# Swaps in a nanobody against a DUF4391 protein

Target, a DUF4391 domain-containing protein from Pseudomonas aeruginosa: LREDPRLAHLRWVEVGEPPQTSLHALYQGWMDCVQALQAARRTGNYRTTATPEQAAARRQALADCERLEGEISRLRAQGAKEKQMARQVEINLQLKALLAERQQIAQYL

Starting nanobody, numbered sequentially: QVQLQESGGGLVQAGGSLTLSCAVSGLTDSINAMGWFRQAPGKEREFVAAIRRIIGITYYTDSVKGRFTISRDNAKNTVFLQMNSLKPEDTAVYYCAALRKPAAGRYRRPDGYDYWGQGTQVTVSS

Predicted starting complex, target first:
């Protein structure tokens, strides 16, 4: 976890386990750390997960945040170009709803 | 693939309660969320409630908040809709739906759901 993932492959040769099993376990550990860092970018807190259920919830929440952030970015660009006040209000209401959903989902990061 | 089967529909008096069930079979590991939709005669299919499979976040249309509760039993691959304080305007065919991909912001939209059940009739008499 505390080592650079790019260097992890240089050390697994010394483990003495079957290479395929060791590679799968090492790869999963790297992915968990990457996901914790991705979550920390959004929350400001690096947090490990204690159970497979928590890890699955984080993975789902990260995918949701990525989708929400894309939707929010698209709506902001659309709103910046929109000239009709009524349509600007509709876009802003949609943005408010998406930002609220992102905040709710962030609790699982 | 995934198959959905609704049950629990029927005739009930206004003010009554009814529990709908949706049994999910097939490759259920790919399911991200489950939803309930309804369609009254002459109207478009409308969103009722949805629940995330893993996170458990729930979504409801405004007209059912406080009266309907969506829940899940992941061990039995079943989703429930508890309907209380039923009104004649709740009369509709209720459909269970399942969604594979992350769809945050879109769990209320029928076009985002990949699998649909055949529907179960709920009739609320005055």

Nothing here is measured: structures and binding outcomes alike are model predictions.

## Arg52→Tyr, Ile55→Tyr

Q: In the binder's CDR2 loop, Arg52 hydrogen-bonds to target Gln60 and salt-bridges Asp64, while Ile55 contacts target Ala57, Gln60, Ala61 and Tyr108. Any binding penalty from two tyrosines?

A: None; the model predicts a bonus, and this mutant becomes the incumbent. Tyr52 hydrogen-bonds to target Glu101 and rests against Ile105. Tyr55 hydrogen-bonds to target Asp64 and the Gln60 and Ala61 backbones, and packs against Ile105 and Tyr108. Rings tipped with hydroxyls probably suit this mixed polar and greasy surface.

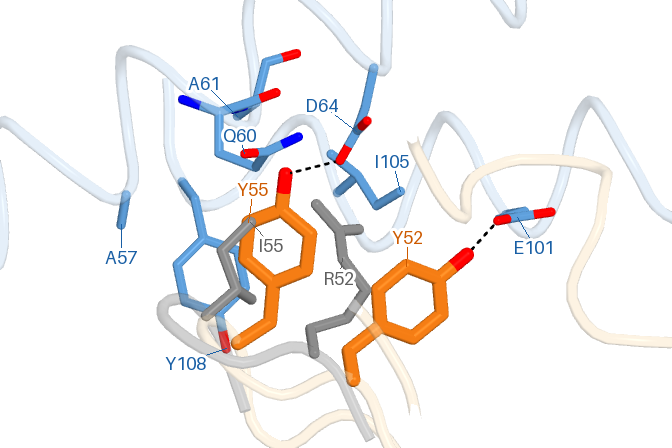
Arg52→Tyr and Ile55→Tyr (old gray, new orange) near target Gln60, Asp64, Glu101 and Tyr108 (blue). Dashes in these pictures mark polar contacts in a single prediction; a bond that most other predictions lack is treated as absent in the text.

## Tyr55→Trp, Arg106→Gln

Q: Binder Tyr55 hydrogen-bonds around target Asp64, and CDR3's Arg106 lies against the like-charged target Arg67. Would these swaps hurt the binder's grip?

A: Yes, predicted binding weakens sharply, and the incumbent stays. No reliable pose emerges. Tryptophan's bulk and missing hydroxyl may matter, but the swaps cannot be separated.

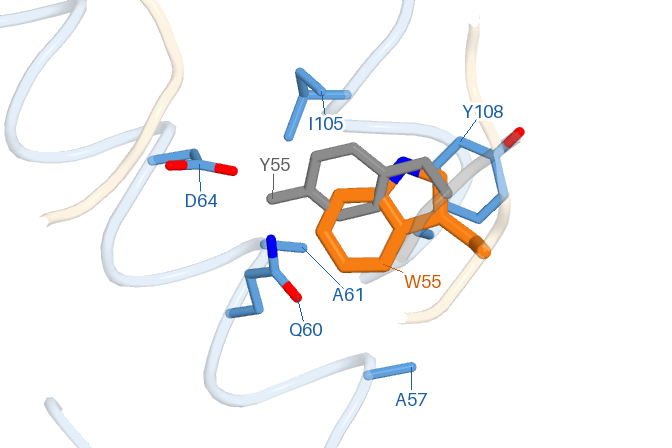
Tyr55→Trp near target Gln60, Asp64 and Tyr108.

## Tyr52→Arg, Tyr55→Lys

Q: These binder tyrosines hydrogen-bond to target Glu101 and Asp64. Should I prioritize a mutant with positive charges there?

A: No; predicted binding falls far below the incumbent's, with no dependable placement. Opposite charge apparently cannot replace the rings' packing and hydrogen bonds.

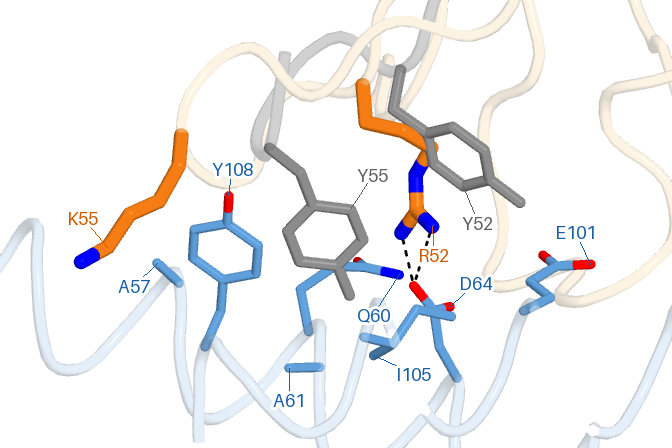
Tyr52→Arg and Tyr55→Lys near target Asp64, Glu101 and Ile105.

## Arg100→Glu, Tyr107→Ile

Q: In CDR3, Arg100 has no lasting target contact and Tyr107 leans on target Glu101. Is this mutant's binding stronger or weaker?

A: Stronger, by prediction, making it the incumbent. Glu100 finds no steady partner and Ile107 only grazes target Glu101, so contacts do not explain the gain.

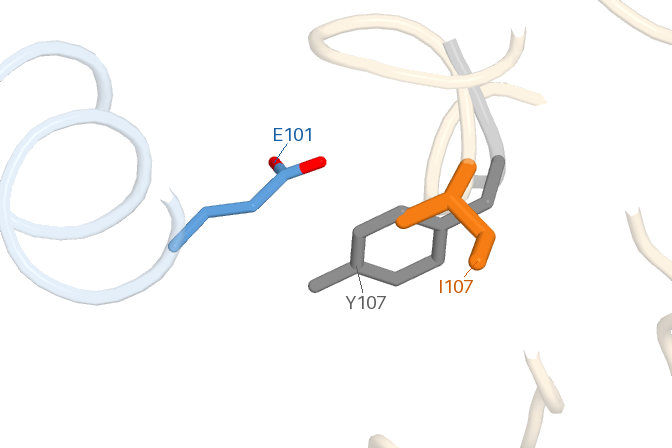
Tyr107→Ile beside target Glu101.

## Pro102→Gln, Ala104→Gln, Arg109→Leu

Q: In CDR3, Pro102 touches target Arg67, Ala104 touches target Asp64 and Leu68, and Arg109 has no regular target partner. Do these swaps leave the target more firmly bound?

A: Yes, in the model, and all three carry forward. The new side chains hardly meet the target, but binder Asn32 gains contacts with target Gln60 and Asp64, and Tyr52 gains a hydrogen bond to target Arg67. The benefit may be indirect, through resettling of the loop.

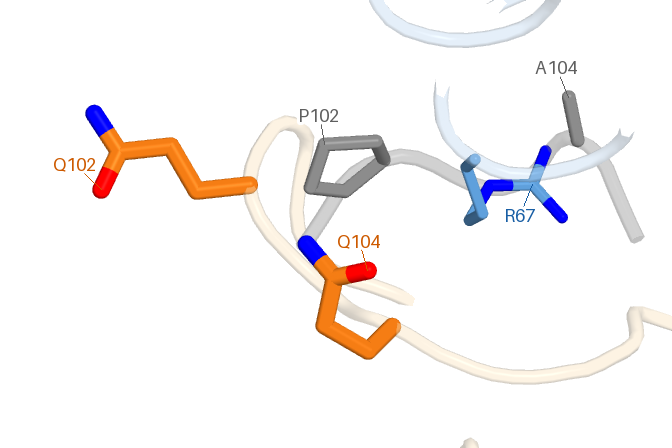
Pro102→Gln and Ala104→Gln near target Arg67, with the old binder overlaid on the new pose.

## Asn32→Ala, Gly105→Thr, Ile107→Tyr

Q: CDR1's Asn32 hydrogen-bonds to target Asp64, Gly105's backbone bonds to target Arg67, and Ile107 skims target Arg67 and Glu101. Any penalty from these swaps?

A: Yes, a large predicted penalty; the incumbent stands. Thr105 keeps the backbone bond and Tyr107 meets target Glu101, but Ala32 loses contact and binder Tyr52 releases target Arg67. Losing these polar links plausibly contributes.

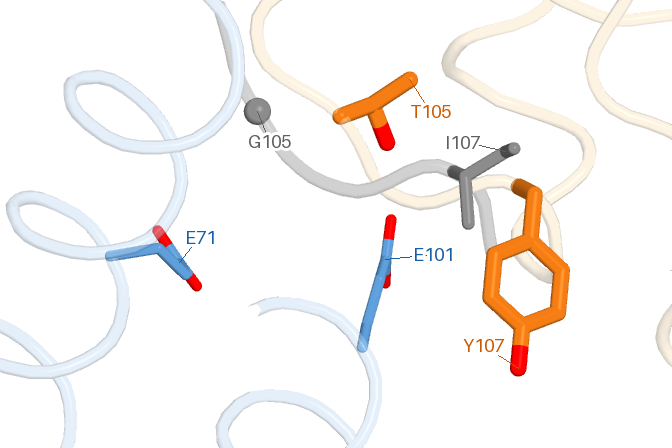
Gly105→Thr and Ile107→Tyr near target Glu71 and Glu101.

## Ile57→Trp, Arg108→Leu

Q: CDR2's Ile57 sits against target Gln104 and Ile105, and CDR3's Arg108 salt-bridges target Glu101. Would this mutant loosen the grip?

A: Yes, greatly, the model predicts, and it cannot place the mutant confidently. Crowding by tryptophan or removal of the salt bridge could be responsible.

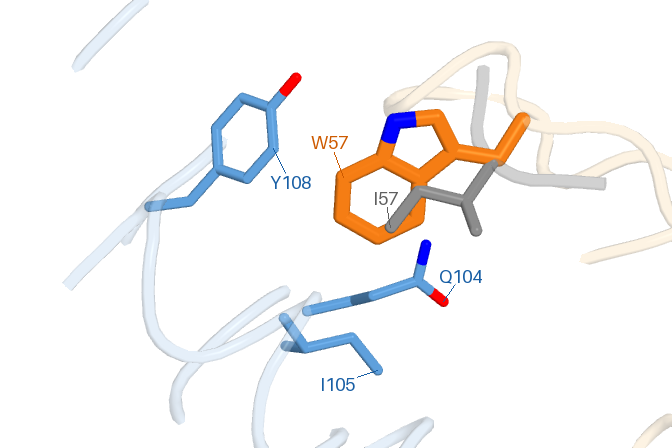
Ile57→Trp near target Gln104, Ile105 and Tyr108.

## Tyr59→Ile, Gly105→Leu

Q: CDR2's Tyr59 touches target Glu101 and hydrogen-bonds to target Gln104; binder Gly105 holds target Arg67 by its backbone. Does this mutant deserve priority?

A: No; expected binding drops steeply. Ile59 still touches target Glu101, but both hydrogen bonds vanish, as do binder Asn32's contacts. Leu105 merely brushes target Arg67 and Glu71. Greasy replacements seem unable to repay those losses.

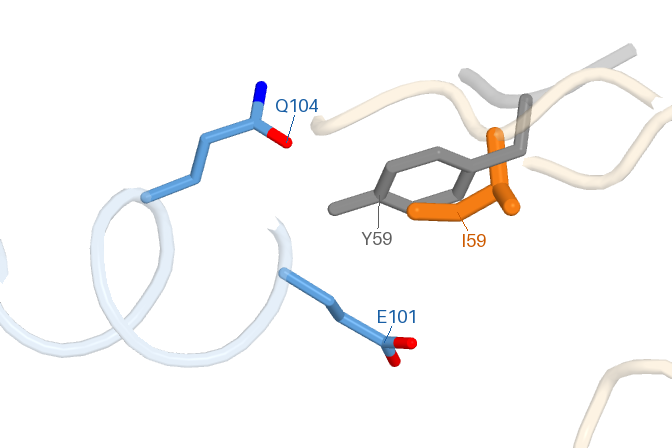
Tyr59→Ile beside target Glu101 and Gln104.

## Asn32→Thr, Ile57→Val, Gly105→Phe

Q: Binder Asn32 contacts target Gln60 and Asp64, Ile57 meets target Gln104 and Ile105, and Gly105 bonds to target Arg67. Stronger or weaker after swapping?

A: Far weaker than the incumbent, as computed, with no trustworthy pose. Phenylalanine may not fit where glycine does, though any of the swaps could contribute.

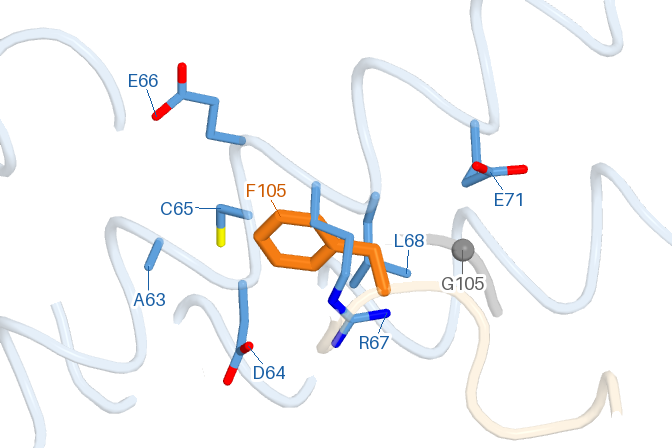
Gly105→Phe overlaid on the earlier pose, near target Asp64, Arg67, Leu68 and Glu71.

## Tyr52→Phe, Ile54→Trp, Ala103→Trp

Q: Binder Tyr52 links target Arg67 and Glu101, Ile54 covers target Ala57 and Gln60, and Ala103 grazes target Arg67. Does this mutant hold on more firmly?

A: No, much less firmly in the model, and the pose moves. Phe52 disengages, Trp54 keeps only target Gln60, and Trp103 settles on target Asp64, Glu101 and Ile105. The missing hydroxyl or added bulk may displace the binder.

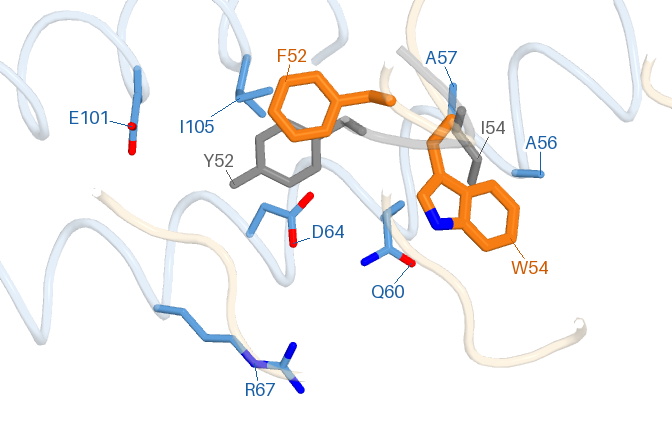
Tyr52→Phe and Ile54→Trp near target Ala57, Gln60, Arg67 and Glu101.

## Ile57→Phe, Gly105→Glu

Q: Binder Ile57 nestles against target Gln104 and Ile105, and Gly105 bonds to target Arg67. Any cost to introducing a ring and an acid?

A: Yes, a heavy predicted cost, and placement becomes uncertain. Either position may lack room for a larger side chain.

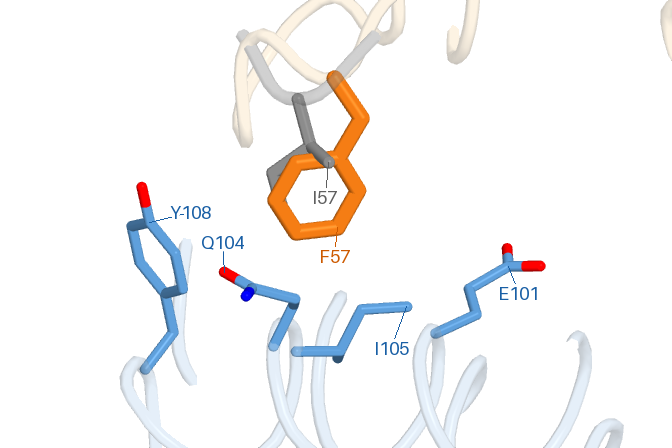
Ile57→Phe near target Gln104, Ile105 and Tyr108.

## Tyr52→Arg, Leu99→Lys, Gln104→Ser

Q: Binder Tyr52 bridges target Arg67 and Glu101. In CDR3, Leu99 lacks steady target contact and Gln104 just reaches target Arg67. Would these swaps hurt binding?

A: Yes, severely, by prediction, leaving no convincing pose. Arg52 might repel target Arg67, although this mutant does not isolate that effect.

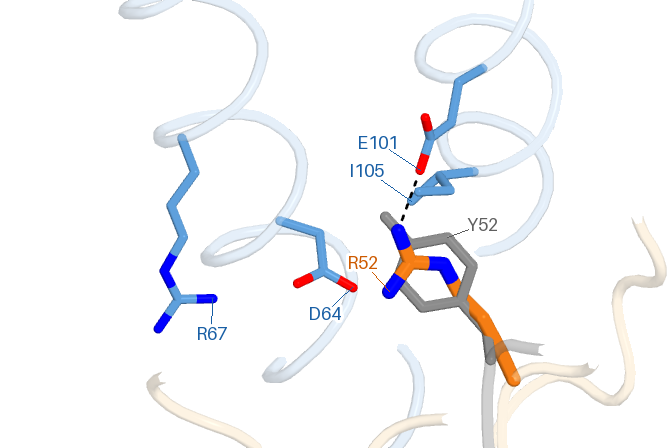
Tyr52→Arg near target Asp64, Arg67 and Glu101.

## Asn32→Asp, Ile57→Asp

Q: Binder Asn32 hydrogen-bonds to target Asp64, and Ile57 adjoins target Gln104 and Ile105. Should two aspartates get priority?

A: No; modelled binding plunges, with no reliable arrangement. Asp32 would probably face a like charge, and Asp57 a greasy patch.

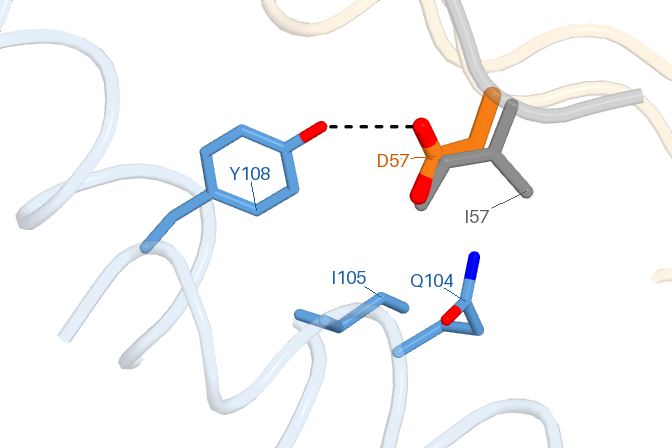
Ile57→Asp near target Gln104, Ile105 and Tyr108.

## Asn32→Lys, Ala103→Tyr

Q: Binder Asn32 engages target Gln60 and Asp64, while Ala103 skims target Arg67. Which word fits this mutant's binding, stronger or weaker?

A: Weaker, by a wide predicted margin. Tyr103 makes little contact. Lys32 salt-bridges target Asp64 but approaches Arg67, and binder Lys101 loses target Gln60. Repulsion and lost contact may outweigh the bridge.

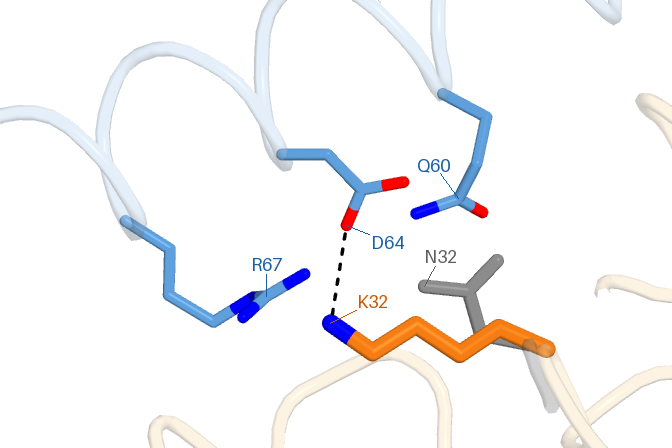
Asn32→Lys near target Gln60, Asp64 and Arg67.

## Tyr52→Gly, Ile54→Leu, Ile57→Leu

Q: Binder Tyr52 bonds to target Arg67 and Glu101, while the isoleucines touch target Ala57, Gln60, Gln104 and Ile105. Is the target held more firmly after these swaps?

A: No, far less firmly, the model suggests, with no clear pose. Removing the tyrosine ring probably leaves a gap, though the leucines could also matter.

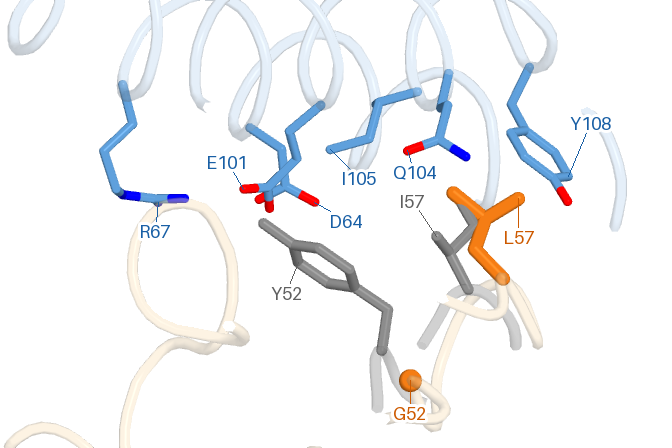
Tyr52→Gly and Ile57→Leu near target Arg67, Glu101, Gln104 and Ile105.

## Tyr59→His, Ile107→Tyr

Q: Binder Tyr59 contacts target Glu101 and Gln104, and Ile107 brushes target Arg67 and Glu101. Any binding penalty here?

A: Yes, a large predicted one, without a dependable pose. Histidine may fall short of target Gln104, and restoring Tyr107 may undo part of an earlier gain.

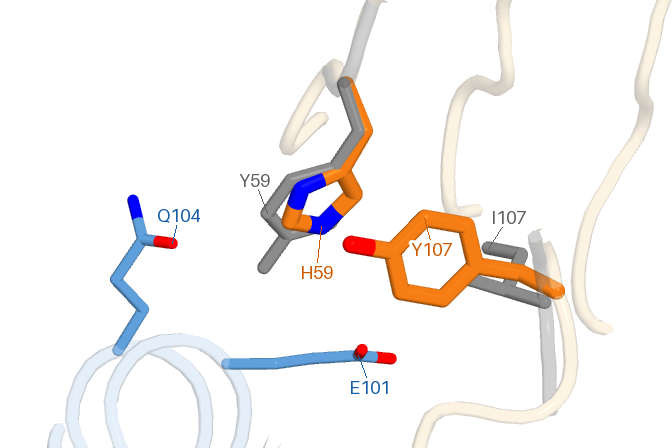
Tyr59→His and Ile107→Tyr overlaid on the earlier pose, near target Glu101 and Gln104.

## What the predictions favor

The best design carries Arg52→Tyr, Ile55→Tyr, Arg100→Glu, Pro102→Gln, Ala104→Gln, Tyr107→Ile and Arg109→Leu. It is predicted to bind far better than the start, through a confidently modelled interface.

Its sequence: QVQLQESGGGLVQAGGSLTLSCAVSGLTDSINAMGWFRQAPGKEREFVAAIYRIYGITYYTDSVKGRFTISRDNAKNTVFLQMNSLKPEDTAVYYCAALEKQAQGRIRLPDGYDYWGQGTQVTVSS

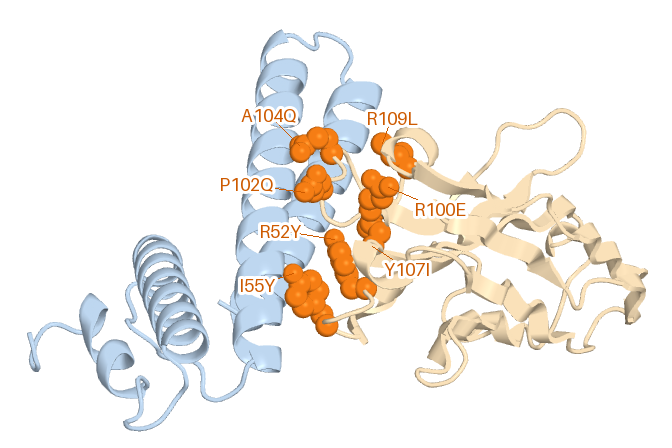
The final complex, target pale blue and binder pale orange, with changed side chains as orange spheres.

Against these target helices, the predictions favor binder tyrosines at 52, 55 and 59, which combine packing with hydrogen bonds, supported by isoleucines at 54 and 57. They also favor keeping neutral Asn32 beside target Asp64, and small Gly105 beside target Arg67.

In CDR3, Lys101's backbone bonds to target Gln60, and Arg108 salt-bridges target Glu101. Arg106 pairs with target Glu71 and also contacts target Leu75, Gln94 and Leu98.

Mutants with charges at binder positions 32, 52, 55 or 57, aromatic rings at 54 or 57, or larger residues at 105 all fare poorly in the model. Every mutant combines swaps, so these preferences remain inferences for any single position.